The target was a DUF6573 family protein from unclassified Nocardioides.

Target sequence: MRQSTITEGGEAAMTDLTDLFGEPIAVYTMTDALADGTLVDAGDLARDLFTWQVLLTAGAWADCVAWSEEDSEHTGAYGQSETGRLWDVLWMTFVAIRRTPRAAGDEQVKVELYRISTTAERALEPEPEKIELKAVVALHDDGTPVLVISLPEED

Starting minibinder sequence: MRSLSKDGLEISARRSEDGSRIEVDVTYRENGRTRKRSYSINVDFAEELERLFDAVEKKDFRGLTGLRSLLTLAEQ

Predicted complex (target, then binder):
């Protein structure tokens, strides 16, 4: 997901905007999103599969990666971990990218995976549930390409 | 084609007689019970399966669900 740039001010006629106007353009950057947790760096685990930095949105992280002891108790899935869940996301993203034909104009790759939902009913063998994510190529603030994994409705 | 046993997980894969499929058997333990699942997947997924085997051998692979995701999507 690419961050939006919000521009305010500057529609008035000015002879020297720097000296007279002084109002900065408000810019929300990828660095800002990483700093405030809106994006989460997949970290070194992604380097096993990708040469680019890989980021997840907070929503994708919360749904598919995050896992607490309370989640284990609630669902009965005691073998889950954030590392294993993150690997599953990265792995299935890798598979999806390799296997998705791209038509002209396609900028997103649909990713399907199964994960045990944190809201799953407690069971002796909790059933994994399918979820769709998307993977999009974006540019970091320095122009470096990154891969962003998000929920389908996030734009 | 390949078999692997690690940390209570057993995976074996072989080509079908006509070569068009890969037959994958997975055995794992859960809550003290041995469980088995079998898949017949499209041979076009051979490279992805090989990488999965490599990942299981080289890293602390903890998720049965990632294996299940690949195999379910490859089965047709």
């Amino acid at each position: 997901m690419r961050q939006s740039t919000i521009t305010e001010g500057g529609e008035a006629a000015m002879t020297d905007l720097t000296d007279l106007f002084g109002e900065p353009i408000a810019v929300y950057t990828m660095t800002d999103a990483l700093a405030d947790g809106t994006l989460v760096d997949a970290g070194d685990l992604a380097r096993d599969l990708f040469t680019w930095q890989v980021l997840l949105t907070a929503g994708a992280w919360a749904d598919c990666v995050a896992w607490s002891e309370e989640d284990s108790e609630h669902t009965g899935a005691y073998g889950q971990s954030e590392t294993g869940r993150l690997w599953d996301v990265l792995w299935m993203t890798f598979v999806a990218i390799r296997r998705t034909p791209r038509a002209a104009g396609d900028e997103q790759v649909k990713v399907e995976l199964y994960r045990i939902s944190t809201t799953a009913e407690r069971a002796l063998e909790p059933e994994p549930e399918k979820i769709e994510l998307k993977a999009v190529v974006a540019l970091h603030d320095d122009g470096t390409p990154v891969l962003v994994i998000s929920l389908p409705e996030e734009d | 084609m390949r078999s692997l046993s690690k940390d209570g997980l057993e995976i074996s894969a072989r080509r079908s007689e006509d070569g068009s499929r890969i037959e994958v058997d997975v055995t794992y333990r859960e809550n003290g019970r041995t469980r088995k699942r079998s898949y017949s997947i499209n041979v076009d997924f051979a490279e992805e399966l090989e990488r999965l085997f490599d990942a299981v051998e080289k890293k602390d692979f903890r998720g049965l669900t990632g294996l299940r995701s690949l195999l379910t999507l490859a089965e047709q």

All structures and changes in binding described here were predicted by computer, and none was measured in the lab.

The first variant combined F45L and E48D. In the starting design, which served as the initial reference, binder loop residue Phe45 rested against target Arg99. Binder Glu48, in helix 1, touched target Trp91, Val95 and Arg99 and formed salt bridges with Arg98 and Arg99. The predicted verdict on the pair was reduced binding, and the reference stayed. No reliable bound arrangement emerged. A shorter acid may have reached the arginines poorly, or the aromatic ring may have been missed.

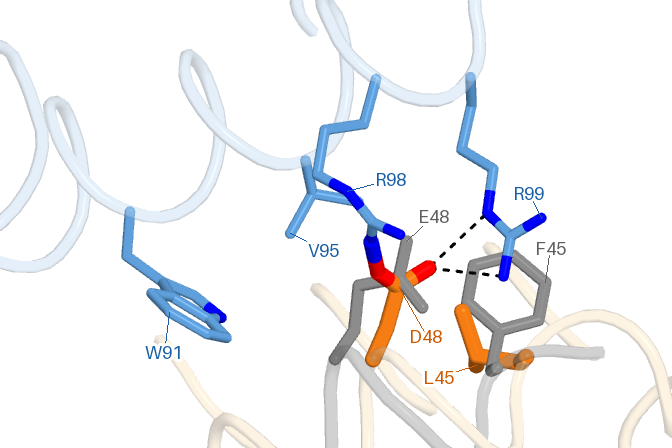
E48D and F45L near target Trp91, Val95, Arg98 and Arg99, with old side chains gray, new ones orange and target residues blue. Dashes in these pictures mark polar contacts in a single prediction; the text goes by what most predictions agree on, which may be fewer bonds.

F45L was next paired with S69H. Binder Phe45 lay against target Arg99, while Ser69, in helix 2, contacted target Met92 and Leu113 and hydrogen-bonded to the Tyr114 backbone. Modelled engagement of the target waned sharply, and the binder could not be placed with confidence. Histidine may have been too bulky for the serine's niche, though its effect was not isolated.

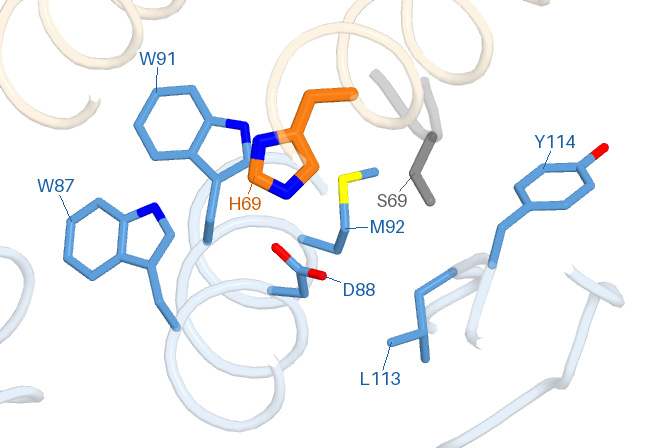
S69H among target Trp87, Asp88, Trp91, Met92, Leu113 and Tyr114.

F45H changed only the binder ring that leaned on target Arg99. Its predicted consequence was far worse binding, with no trustworthy model of the complex. A smaller, more polar ring probably made a poorer partner for arginine, which can stack favorably on the face of phenylalanine.

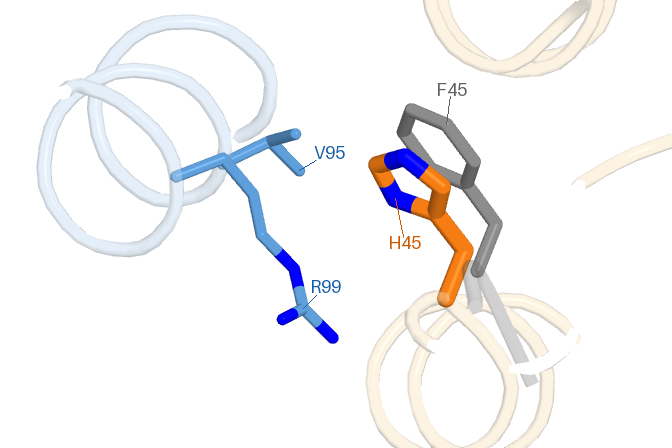
F45H beside target Val95 and Arg99.

E48N replaced the binder glutamate that bridged target Arg98 and Arg99 with a shorter, neutral amide. This binder was predicted to be a much weaker hit than the reference. Its placement was uncertain, but losing both charge and reach would plausibly have undone the two salt bridges.

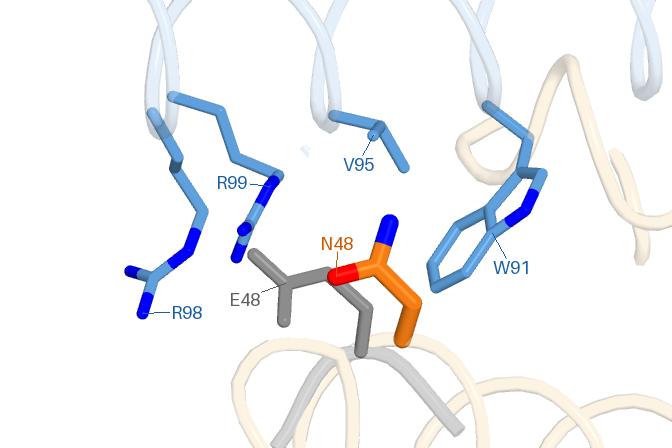
E48N, laid onto the reference pose, with target Trp91, Val95, Arg98 and Arg99.

L70F put an aromatic ring in binder helix 2, where leucine had touched target Trp91 and Val95. The variant was computed to enhance affinity and became the reference. Phe70 kept the same two partners, so its broader surface probably filled this hydrophobic patch better. The gain came even though binder Glu48 stopped packing against target Val95 and Arg99, and binder Lys59 against Trp87.

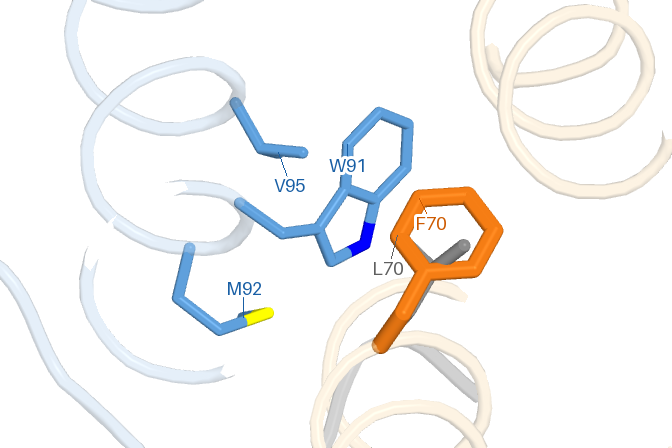
L70F against target Trp91, Met92 and Val95.

R35K altered binder strand 4, where arginine lay against target Glu125 and formed a salt bridge with it. The predicted verdict was essentially unchanged binding, and the substitution was not kept. Lysine preserved the salt bridge without the packing, suggesting that a positive charge was enough here.

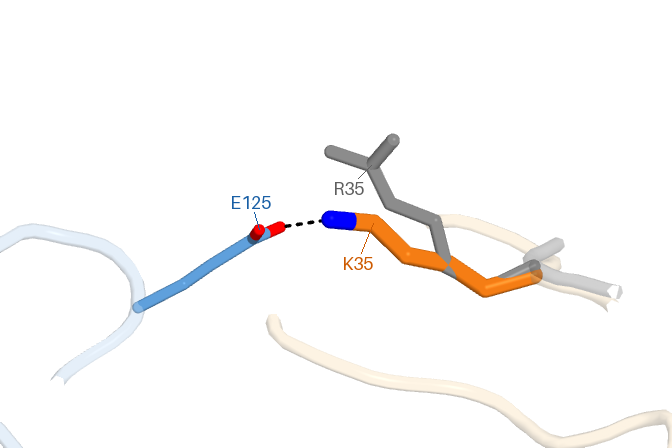
R35K next to target Glu125.

F45R and E48R placed two arginines in the binder, where Phe45 had touched target Arg99 and Glu48 had touched Trp91 while pairing with Arg98 and Arg99. Predicted engagement of the target fell steeply, and no dependable complex was found. Repulsion from the target's own arginines was a likely cause, although the share of each substitution was unknown.

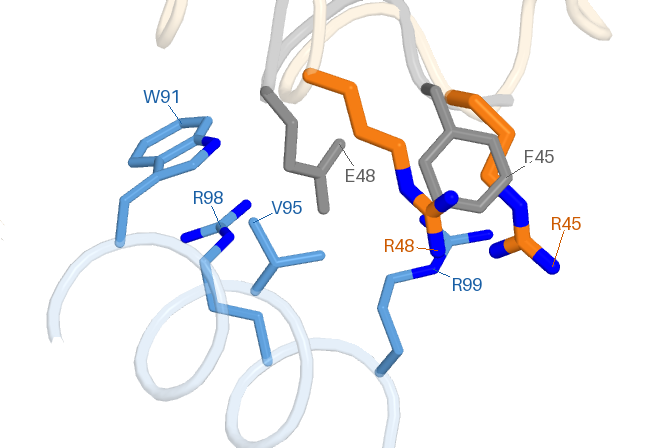
E48R and F45R, laid onto the reference pose, with target Trp91, Val95, Arg98 and Arg99.

D44M changed a binder loop residue whose backbone hydrogen-bonded to target Arg99. In the model, binding worsened greatly. The binder shifted, Met44 found no stable partner, and packing was lost between binder Phe45 and target Arg99, and between binder Leu52 and Ala55 and target Trp87. Methionine has the same backbone groups, so the old contact alone did not explain this. The aspartate side chain may have shaped the loop or complemented the nearby positive charge.

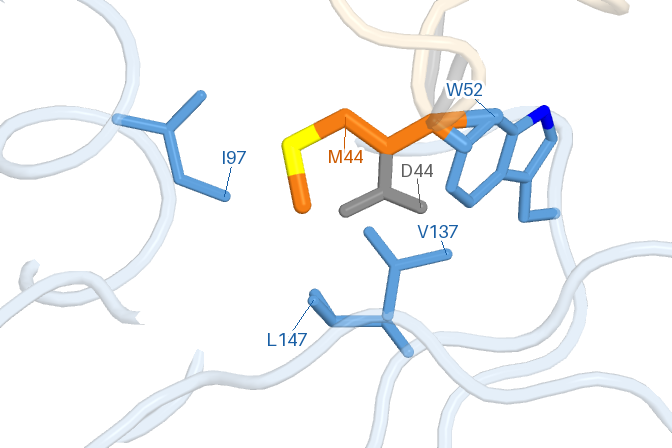
D44M, with the old binder laid onto the new pose, near target Trp52, Ile97, Val137 and Leu147.

G63N added a side chain to a binder loop glycine that only grazed target Asp88. The result was a stronger predicted hit, which became the reference, with L70F retained. Asn63 hydrogen-bonded to Asp88, and binder Phe61 gained contact with target Gly84. An amide can donate a hydrogen bond to a carboxylate, and this one seemed to span a gap that glycine had left open.

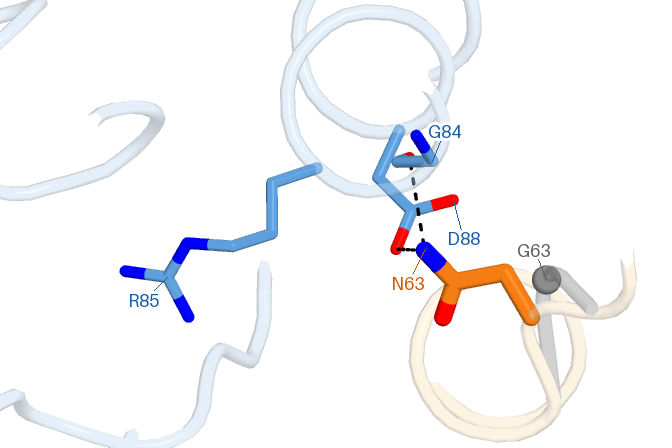
G63N beside target Gly84, Arg85 and Asp88.

F45W enlarged the binder ring resting on target Arg99. The variant was computed to lower affinity and was set aside. Trp45 reached target Val95 as well as Arg99, but binder Thr65 lost contact with target Tyr114. The larger ring may have disturbed how the rest of the binder sat, outweighing the extra local contact.

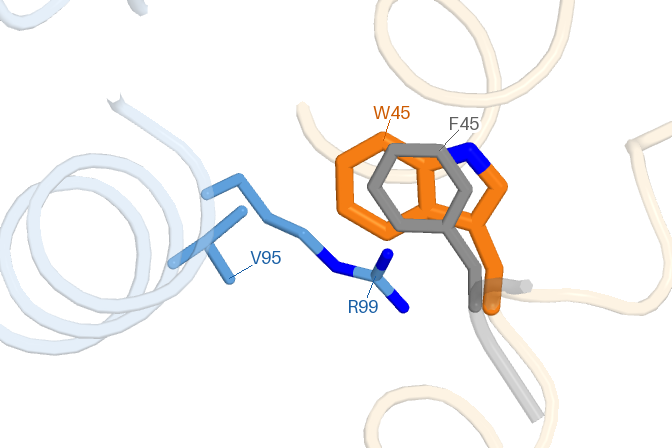
F45W near target Val95 and Arg99.

R51M and F61R came together. Binder Arg51, in helix 1, lay on target Trp91 and Phe94, close to the like charge of Arg98, while binder loop residue Phe61 touched target Thr83, Gly84 and Trp87. The predicted verdict was improved binding, and both joined L70F and G63N in the reference.

Met51 kept both aromatic partners and also packed against Arg98, presumably relieving repulsion while preserving a long nonpolar surface. Arg61 stayed on Trp87 and formed a salt bridge with target Asp48. Elsewhere, binder Thr65 gained a hydrogen bond to target Asp88 but left Tyr114 and Arg115, and binder Glu48 lost contact with target Trp91. Both substitutions appeared to match the local charges better, but neither was tested alone.

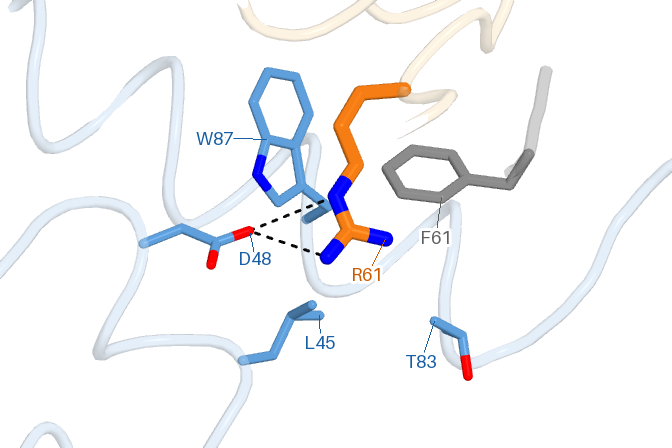
F61R, with the old binder laid onto the new pose, near target Leu45, Asp48, Thr83 and Trp87.

K59L replaced the lysine in binder helix 1 that formed a salt bridge with target Asp48. Modelled engagement of the target waned, so the lysine stayed. Leu59 made no lasting contact, and binder Arg61 also lost its bridge to Asp48. Binder Met51 parted from target Arg98, although Glu48 regained target Trp91. The acidic spot on the target apparently favored having both positive side chains nearby.

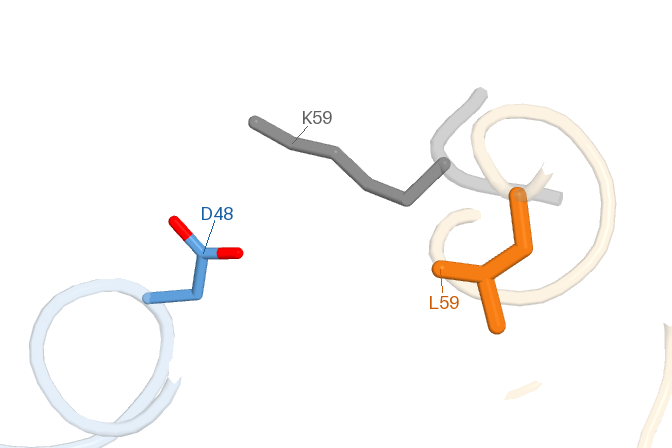
K59L next to target Asp48.

T65V swapped a hydroxyl for a methyl group in binder helix 2, where threonine hydrogen-bonded to target Asp88 and touched Ile116 and Pro128. Predicted binding held about level, and the reference was retained. Valine could not make that hydrogen bond, but it contacted target Tyr114 and Arg115 along with Ile116 and Pro128, and binder Glu48 regained target Trp91. Added packing may have offset the lost polar interaction.

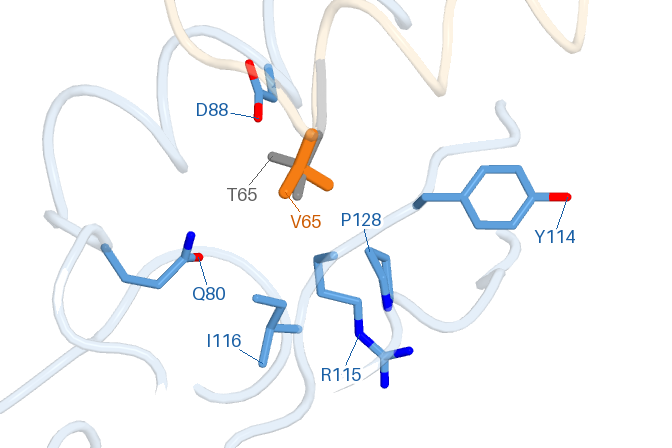
T65V among target Gln80, Asp88, Tyr114, Arg115, Ile116 and Pro128.

F70M exchanged the binder ring lying on target Trp91 and Val95 for a flexible chain. This binder was a weaker predicted hit than the reference. Met70 touched Trp91 and Met92 but no longer Val95, and binder Met51 lost contact with target Arg98. Together with the earlier leucine, this suggested that the patch preferred a broad, rigid ring to a nonaromatic hydrophobic chain.

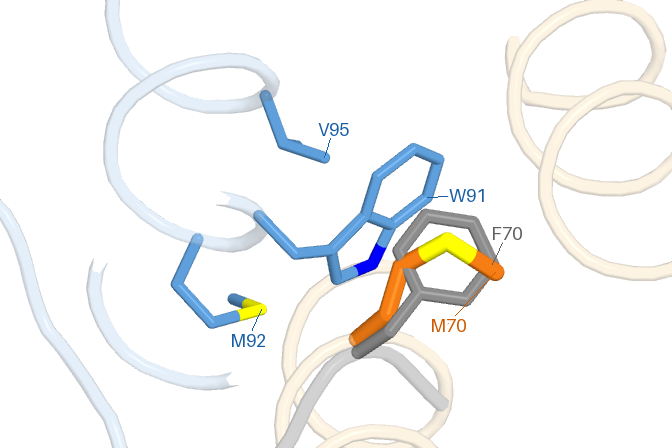
F70M against target Trp91, Met92 and Val95.

S5T added a methyl group in binder strand 1, where serine had no consistent contact with the target. The variant was computed to roughly preserve affinity and was not adopted. Thr5 likewise found no partner, as would be expected away from the interface. Binder Glu48 gained contact with target Trp91 and binder Met51 lost target Arg98, suggesting that these two contacts could come and go with little net effect.

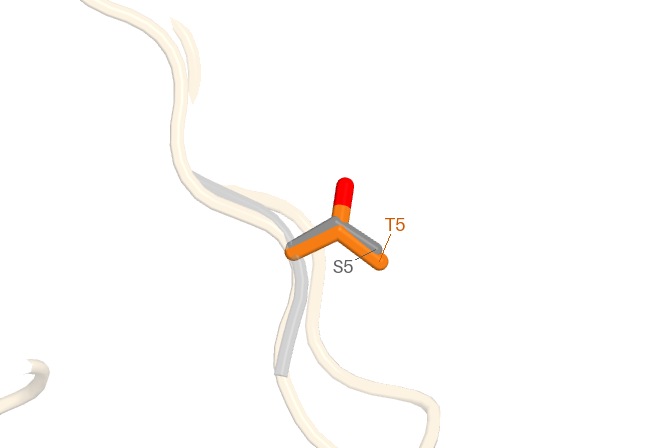
S5T, with no target residue close enough to be drawn.

T72V altered a threonine in binder helix 2 that leaned on target Tyr114. The predicted verdict was much the same binding, leaving the reference in place. Valine kept that contact, so the branched shape common to both residues probably mattered more than the hydroxyl.

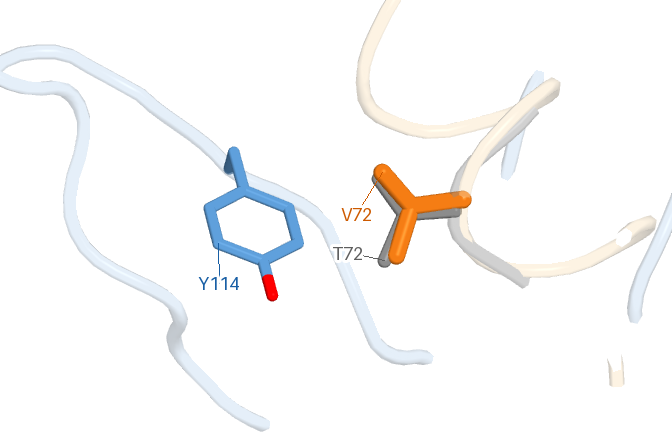
T72V beside target Tyr114.

G66P introduced proline into binder helix 2, where the glycine backbone hydrogen-bonded to target Asp88. Predicted engagement of the target dropped drastically. Pro66 had no stable contact and the binder moved, separating its Glu30 from target Glu125 and its Asn31 from the backbone of target Leu124. Proline lacks a backbone amide hydrogen and adds a rigid ring, so it likely both removed the hydrogen bond and crowded a close approach.

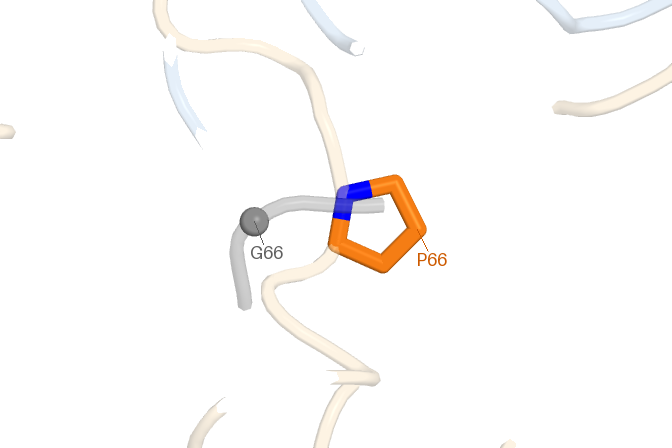
G66P, with the old binder laid onto the new pose and no target residue near enough to be drawn.

E48K was combined with N63Y. Binder Glu48 had formed salt bridges with target Arg98 and Arg99, while binder Asn63 had nestled against target Gly84 and Asp88, hydrogen-bonding to both. Predicted binding worsened severely, and the binder had no reliable placement. Lysine probably repelled the arginines and tyrosine may not have fitted the asparagine's space, but their effects could not be separated.

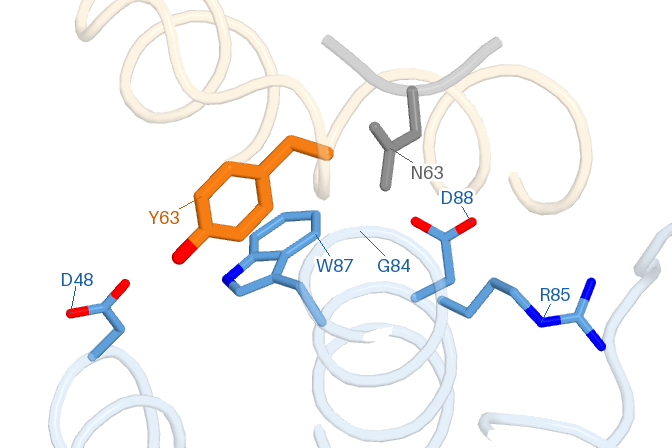
N63Y, laid onto the reference pose, with target Asp48, Gly84, Arg85, Trp87 and Asp88.

The best design overall carried R51M, F61R, G63N and L70F. It was predicted to bind far better than the starting design, and its interface was modelled with confidence.

Final minibinder sequence: MRSLSKDGLEISARRSEDGSRIEVDVTYRENGRTRKRSYSINVDFAEELEMLFDAVEKKDRRNLTGLRSFLTLAEQ

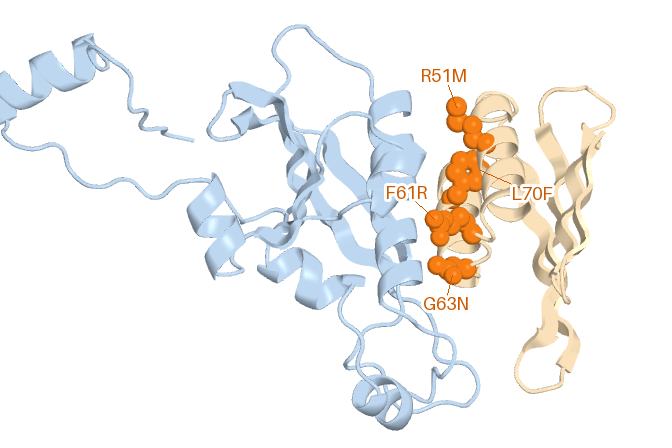
The whole final complex, with the target pale blue, the binder pale orange and the side chains that differ from the start shown as orange spheres.

The predictions favored a binder that covered the target's helical patch of Trp87, Trp91, Met92, Phe94 and Val95 with nonpolar side chains. Binder Met51, Leu52, Ala55, Phe70 and Leu73 supplied that cover, with phenylalanine preferred over leucine or methionine at 70. Complementary charges flanked it: binder Glu47 and Glu48 faced the target's Arg98 and Arg99 pair, binder Lys59 and Arg61 faced target Asp48, and either arginine or lysine at binder position 35 served for target Glu125. Met51 and Arg61 were supported only as a pair. Target Asp88 was met by hydrogen bonds from binder Asn63, Thr65 and the Gly66 backbone, although valine did about as well as threonine at 65, as it did at 72.

The predictions also favored keeping binder Asp44, Phe45 and, less certainly, the small Ser69. They argued against proline at 66, leucine at 59, histidine or tryptophan at 45, and giving up the long acidic side chain at 48 that faced the target's arginines.